The target is a DUF416 domain-containing protein from Nostocales, and the sequence here may be just one domain of it. The site is mostly helical, with a few loops, and mixes aromatic and aliphatic side chains with many acidic ones.

Target sequence: MPWNLYYSERNILEKELEQLSSLHRLAFAASICERFLPNYSAFAKENGLGNPMVLRNALDEAWLVVQGNSANAEKINKLIQNCKVLPPDEDHEETYKYEASMTCGVICYMLSACLEPTPQNVAQVAYMAEDIIFETIEVERDIANPGCSTNMTFDEMEKDAANHRFWIKEAAKQNLDFQKLEEVKTLDQKFIESFRKSCVDDGKSMIDLY

Starting design, a 77-residue minibinder: MSEEEKLKEYRKKRRIIRPEDLELMLLLIEIMQDFLEAMKENGSSEEDIREFEEALKKAMFEFDRARRYLRFFGIRV

Co-folded model of the target and the binder:
Amino acid sequence: MPWNLYYSERNILEKELEQLSSLHRLAFAASICERFLPNYSAFAKENGLGNPMVLRNALDEAWLVVQGNSANAEKINKLIQNCKVLPPDEDHEETYKYEASMTCGVICYMLSACLEPTPQNVAQVAYMAEDIIFETIEVERDIANPGCSTNMTFDEMEKDAANHRFWIKEAAKQNLDFQKLEEVKTLDQKFIESFRKSCVDDGKSMIDLY
Amino acid sequence: MSEEEKLKEYRKKRRIIRPEDLELMLLLIEIMQDFLEAMKENGSSEEDIREFEEALKKAMFEFDRARRYLRFFGIRV
Repeated sequence: MPWNLYYSERNILEKELEQLSSLHRLAFAASICERFLPNYSAFAKENGLGNPMVLRNALDEAWLVVQGNSANAEKINKLIQNCKVLPPDEDHEETYKYEASMTCGVICYMLSACLEPTPQNVAQVAYMAEDIIFETIEVERDIANPGCSTNMTFDEMEKDAANHRFWIKEAAKQNLDFQKLEEVKTLDQKFIESFRKSCVDDGKSMIDLY
Repeated sequence: MSEEEKLKEYRKKRRIIRPEDLELMLLLIEIMQDFLEAMKENGSSEEDIREFEEALKKAMFEFDRARRYLRFFGIRV
């Protein structure tokens, strides 16, 4: 199903997710999380600080829920609290602090969706990932042409982003993942192992952080 | 300095959005919505209305993005 990662087309994603079971929806979102998790790893590596294992533990718990384990509200809410304190201090000049903080948000939305996997709640994971990509493109644009974004309409900004390799790459992966999920009735161990492995890009995130 | 190095330096200095920023954004949007209604009631040109609607759309996008982030990070402990 061809959808764009536009703010204006979000109804399409939610409508498509309605066609999937709760566990299939969560698998779709967890795959996004795997692709963006290296943003925090890059932050931690570059600055010699942070705690990537908190996010890894949280995402691993989400995968257990995808595999059919009950979503334990107390455990998941504790994981959310642990992730909420990970964003770096806003006053410090750490490389990738924005990307790391937003990635913590992606994981928090993932955990929240595990508690209530509606299409709308699951889609928030995708929207947060879209925000990371859109902001990255804005930053590149502002560095290349200071003040450019201020003079662009929103429609021009969306069109510019839609032609950017990061946006195209993530959109293609989401469409491929959705197709794979439509084709399987049961998310068995073999499928999940393959599905998770397809998210690995040599430790690199969808915005090329590593 | 390469473009990659410039990007890294820019990323270091970007300020993380705060709850009070969201309040200011919402106030701006409400003022813009009231102004747009006044433009329509007072017969502003279709071009001026369209330009203002684009500005409002952009402000609403920025607000939605900020609100999404601040759902979990609006209160720092």

All structures and outcomes here are computed, and none has been tested experimentally. Each round makes a substitution in the baseline, the best binder so far.

What happens with F72L, in the binder's third helix? The phenylalanine rests against the target's I80, K84, C108 and Y109. Predicted affinity falls. Leucine keeps C108 and Y109, reaches G105 and forms a backbone hydrogen bond with K84, but loses I80, while the binder's R71 lets go of Y109. The larger, flat ring probably fills this hydrophobic patch better.

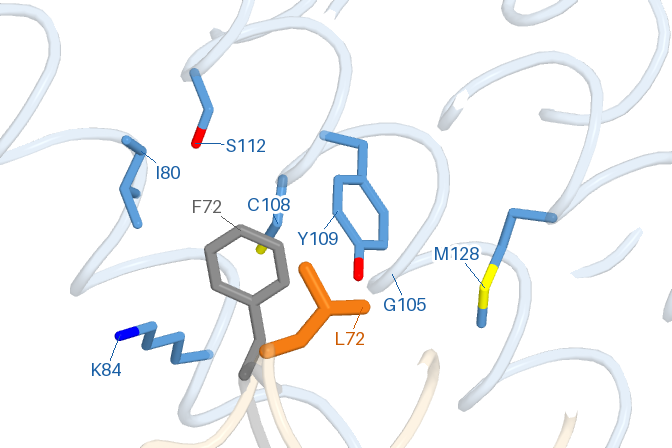
F72L near the target's I80, K84, C108 and Y109, with the old side chain gray, the new one orange and target residues blue. Each close-up shows one of several predicted models, with close polar atoms joined by dashes; the text counts only contacts that most of the models share.

How does K58T fare, on the same helix? The lysine hydrogen-bonds to the target's backbone at S149, T150 and M152, and touches M157. The substitution is predicted to be neutral. Threonine keeps only M157, so those bonds seem to add little net benefit, perhaps because water satisfies the same groups.

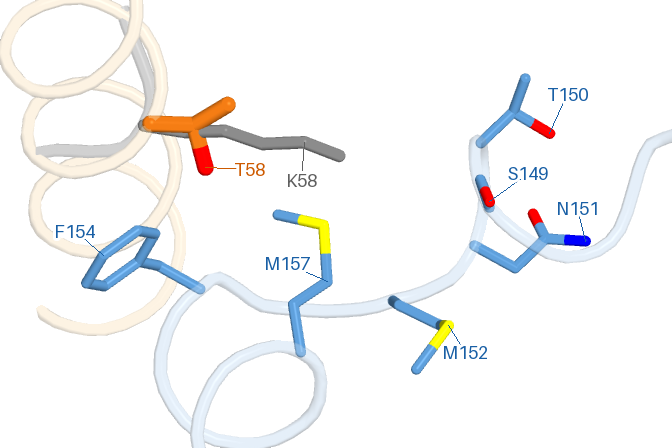
K58T beside the target's S149, T150, M152 and M157.

What about R68W, also in the third helix? The arginine lies along the target's Y109, Y127 and M128 and forms a salt bridge with D131, although the like-charged R10 is close. The modelled interaction gets much weaker. Tryptophan retains Y109 and touches Q124, but loses Y127, M128 and D131. The binder's D64 and R65 also lose their salt bridges to the target's R10 and E138, suggesting that the rigid ring fits poorly and unsettles its neighbours.

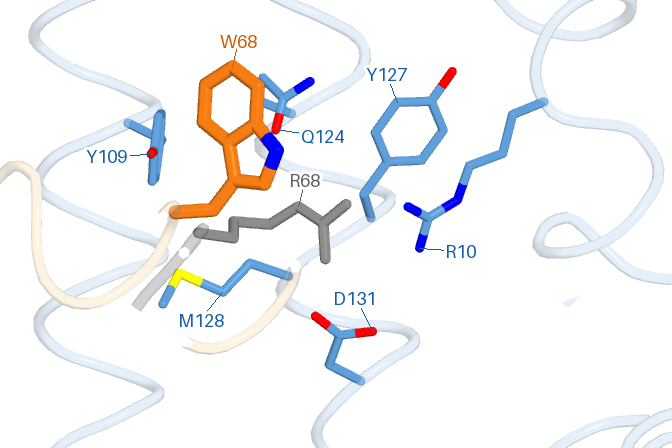
R68W with the target's Y109, Q124, Y127, M128 and D131.

What does R50Y do, earlier in that helix? The arginine has no consistent contact with the target. This variant outperforms the baseline in silico and replaces it. Tyrosine only grazes the target's T153 and D155. Meanwhile the binder's E54 sheds a like-charge clash with D155, though K57 loses its salt bridge there and F61 loses the target's Y7. The gain may come from a small adjustment of this edge, but the contacts leave the cause uncertain.

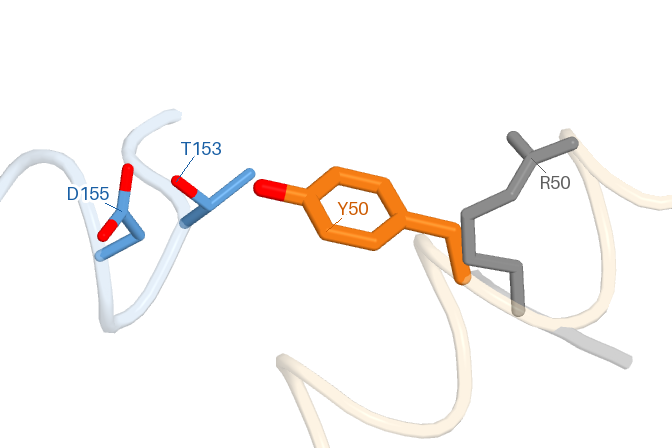
R50Y next to the target's T153 and D155.

With Y50 in place, how does E54Q compare, one turn along? The glutamate touches the target's T153 and hydrogen-bonds to the backbone of F154 and D155. Predicted affinity holds steady, and E54 stays. Glutamine preserves these contacts and adds a hydrogen bond to D155, which the binder's Y50 and K57 now also engage. Apparently either polar side chain will serve.

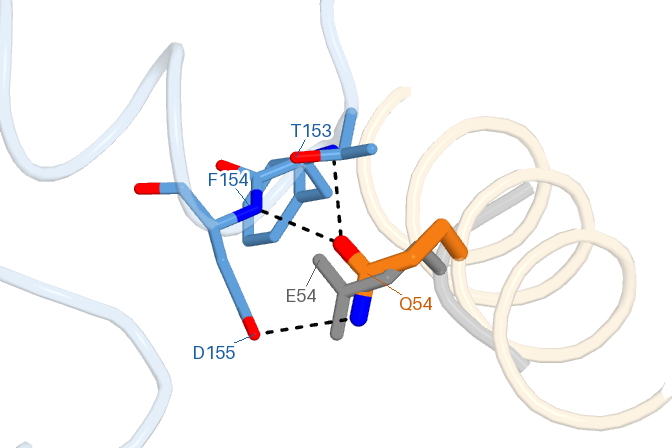
E54Q with the target's T153, F154 and D155.

Does M60W, in the middle of the third helix, change anything? The methionine makes no lasting contact with the target. The variant scores level with the baseline. Tryptophan finds no stable partner either, so its extra surface presumably goes unused.

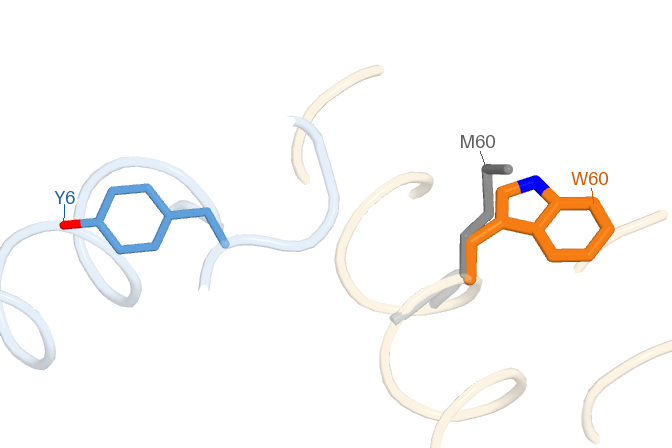
M60W near the target's Y6.

What follows from R76K, in the binder's tail? The arginine touches the target's P87 and hydrogen-bonds to its backbone. The modelled interaction is about as strong as before. Lysine merely brushes P87 and P88, which suggests that this hydrogen bond contributes little.

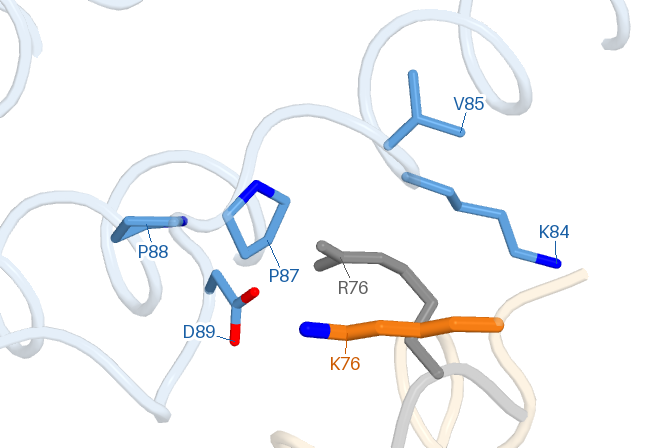
R76K beside the target's P87 and P88.

How does R68L turn out? In the current baseline, the arginine contacts the target's Y109, Y127 and M128, hydrogen-bonds to Q124 and pairs with D131. Leucine is predicted to be neutral, and R68 stays. The salt bridge is gone, but leucine still lies against Y109, Q124, Y127 and M128. Set beside tryptophan, this suggests that nonpolar contact with Y127 and M128 matters more than the charge.

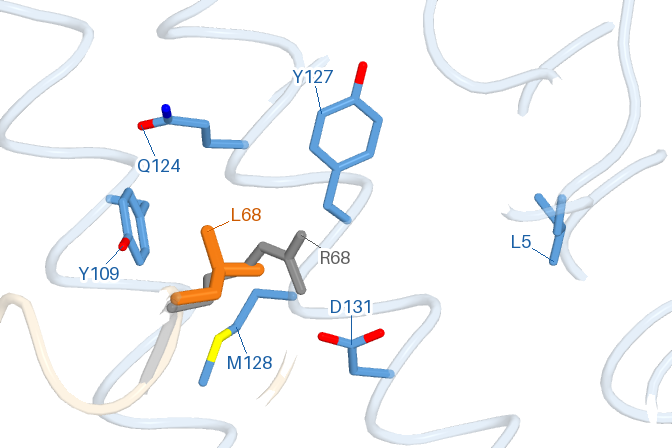
R68L with the target's Y109, Q124, Y127, M128 and D131.

What is the effect of R14T, in the loop after the binder's first helix? The arginine forms salt bridges with the target's E99 and E135, touches Y98 and makes a backbone hydrogen bond with K97. Predicted affinity is essentially unchanged. Threonine keeps only contact with K97 and Y98. Exposed ion pairs often barely repay the cost of shedding water, which may be the case here.

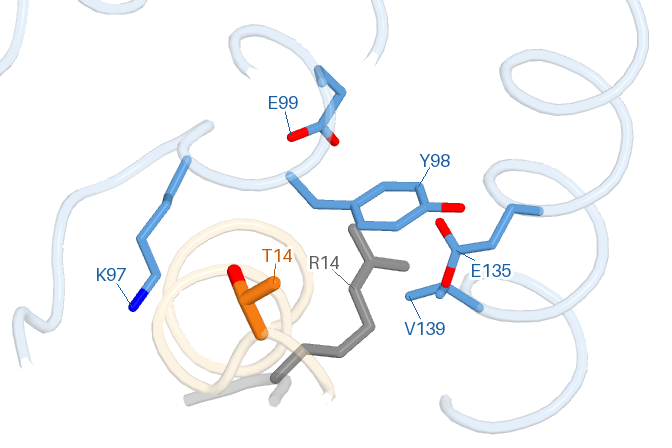
R14T near the target's K97, Y98, E99 and E135.

And E3Y, at the start of the first helix? The glutamate only skims the target's A144. The variant performs on a par with the baseline in silico. Tyrosine settles against the target's E140 and I143, but this peripheral contact seems to be worth little.

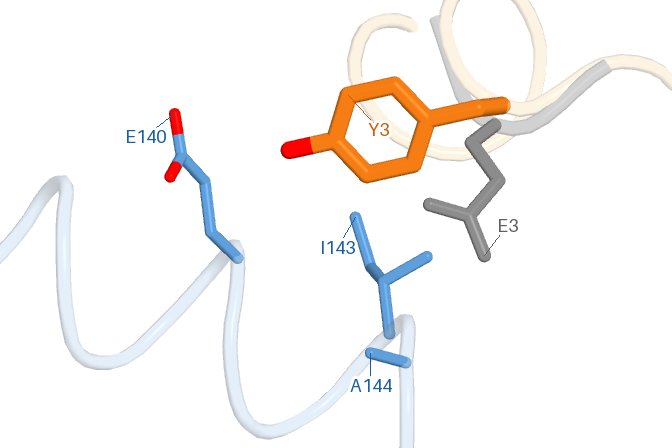
E3Y with the target's E140, I143 and A144.

Where does R14Y lead? The arginine, again, touches the target's K97 and Y98 and pairs with E99 and E135. The modelled interaction gets neither stronger nor weaker. Tyrosine keeps K97 and Y98, reaches V139 and hydrogen-bonds to E135. With arginine, threonine and tyrosine all comparable, the position looks permissive.

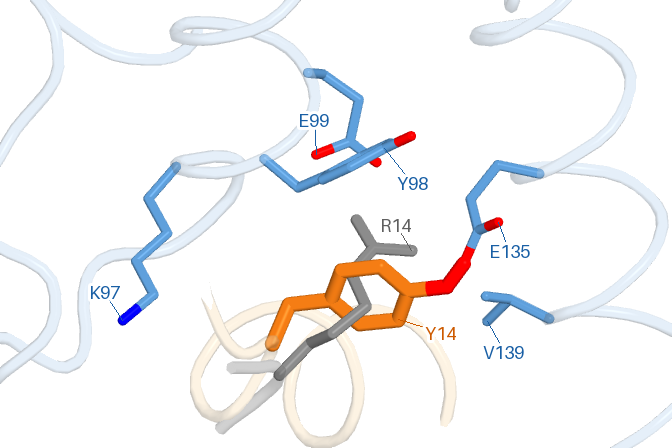
R14Y among the target's K97, Y98, E99, E135 and V139.

What comes of I16A, in the same loop? The isoleucine leans on the target's E90. The substitution is predicted to be beneficial and joins Y50 in the baseline. Alanine has no persistent target contact; elsewhere, the binder's F61 regains the target's Y7 and its R11 loses Y96. The contacts do not explain the gain, since Y7 also returns in neutral rounds. Possibly a bulky hydrophobic group sits awkwardly beside a carboxylate.

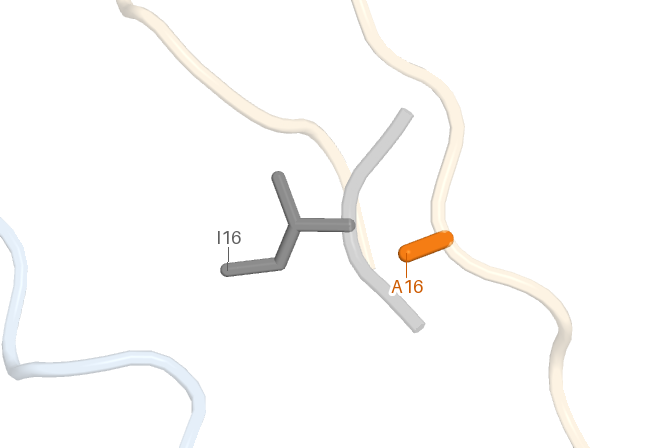
I16A, with the old binder laid onto the new pose and no target residue close enough to be drawn.

How does this baseline respond to R68A? The arginine still contacts the target's Y109, Q124, Y127, M128 and D131. Predicted affinity falls sharply. Alanine holds only Y109, and the binder's D64 and R71 lose their bonds to the target's R10 and S112. Both residues that fare badly here, alanine and tryptophan, miss Y127 and M128, whereas arginine and leucine reach them. The likely requirement is a carbon chain of suitable length and shape.

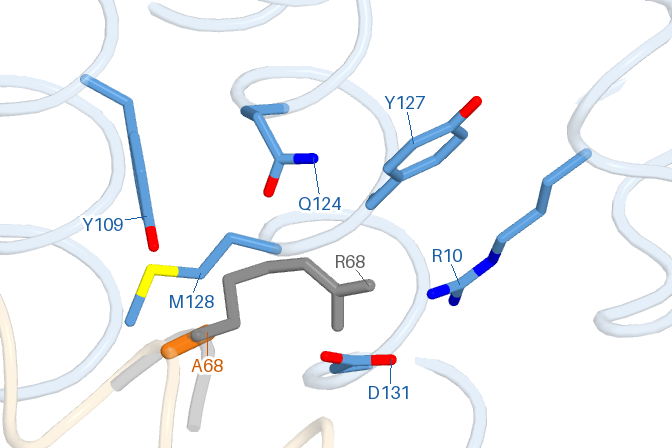
R68A with the target's Y109, Y127, M128 and D131.

What does E54M bring? The glutamate touches the target's T153 and hydrogen-bonds to the backbone of F154 and D155. The variant scores below the baseline. Methionine touches the same residues but makes no hydrogen bonds, probably leaving backbone groups covered without a partner.

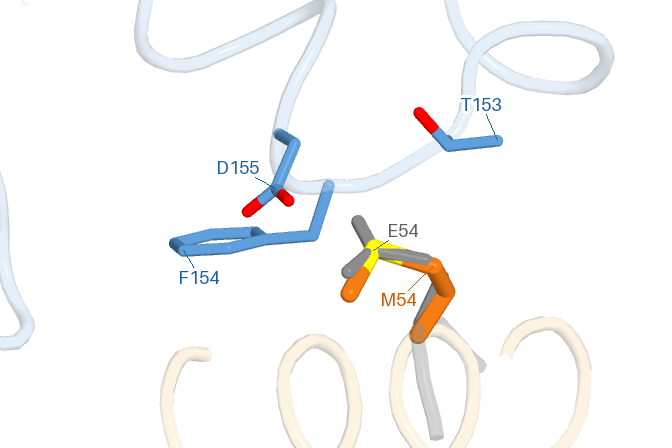
E54M against the target's T153, F154 and D155.

How does E54Q behave now that A16 is present? The glutamate has those same contacts with the target's T153, F154 and D155. The substitution is again predicted to be neutral, so E54 remains. Glutamine keeps the backbone bonds and adds one to D155. Taken with methionine, this points to hydrogen bonding, rather than charge, as what the position needs.

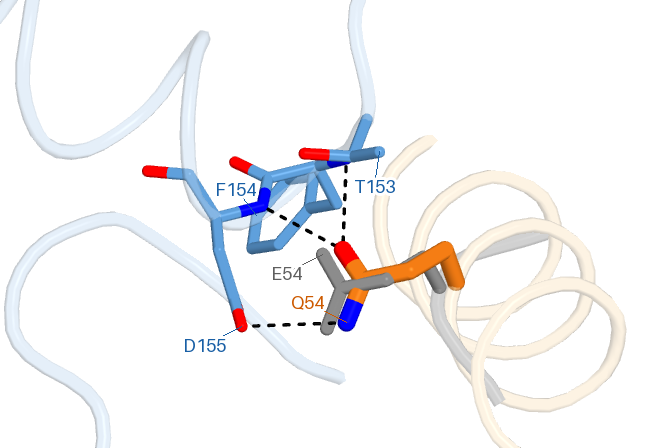
E54Q beside the target's T153, F154 and D155.

The best design overall carries R50Y and I16A. It outperforms the starting design in silico, and its interface is predicted with confidence.

Final design: MSEEEKLKEYRKKRRAIRPEDLELMLLLIEIMQDFLEAMKENGSSEEDIYEFEEALKKAMFEFDRARRYLRFFGIRV

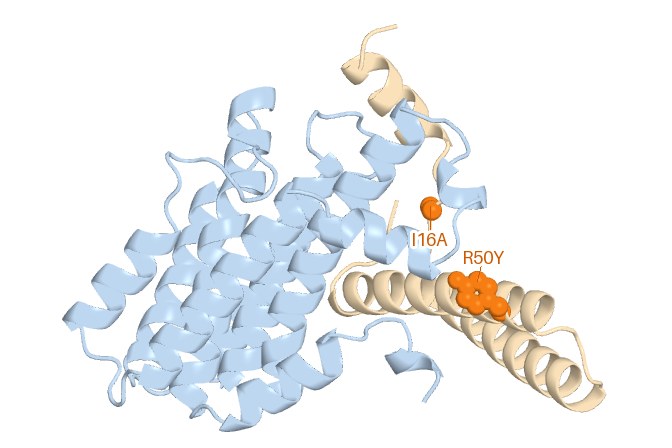
The final complex, with the target pale blue, the binder pale orange and the side chains that differ from the start as orange spheres.

So what does this target want from a binder? The predictions favor an interface carried by the third helix. Binder position 68 needs a side chain that reaches the target's Y127 and M128, as arginine and leucine do. Position 72 prefers phenylalanine to leucine against the target's I80, C108 and Y109, and position 54 suits glutamate or glutamine, bonded to the target's backbone at F154 and D155. The binder's F61, Y69 and F73 add aromatic contacts, though their importance is untested.

At the edges, the predictions favor tyrosine at binder position 50 and alanine at 16, for less certain reasons, while positions 3, 14, 58, 60 and 76 tolerate the substitutions tried. They argue against tryptophan or alanine at 68, a smaller aliphatic residue at 72 and a nonpolar one at 54, and against assuming that an extra contact will raise predicted affinity.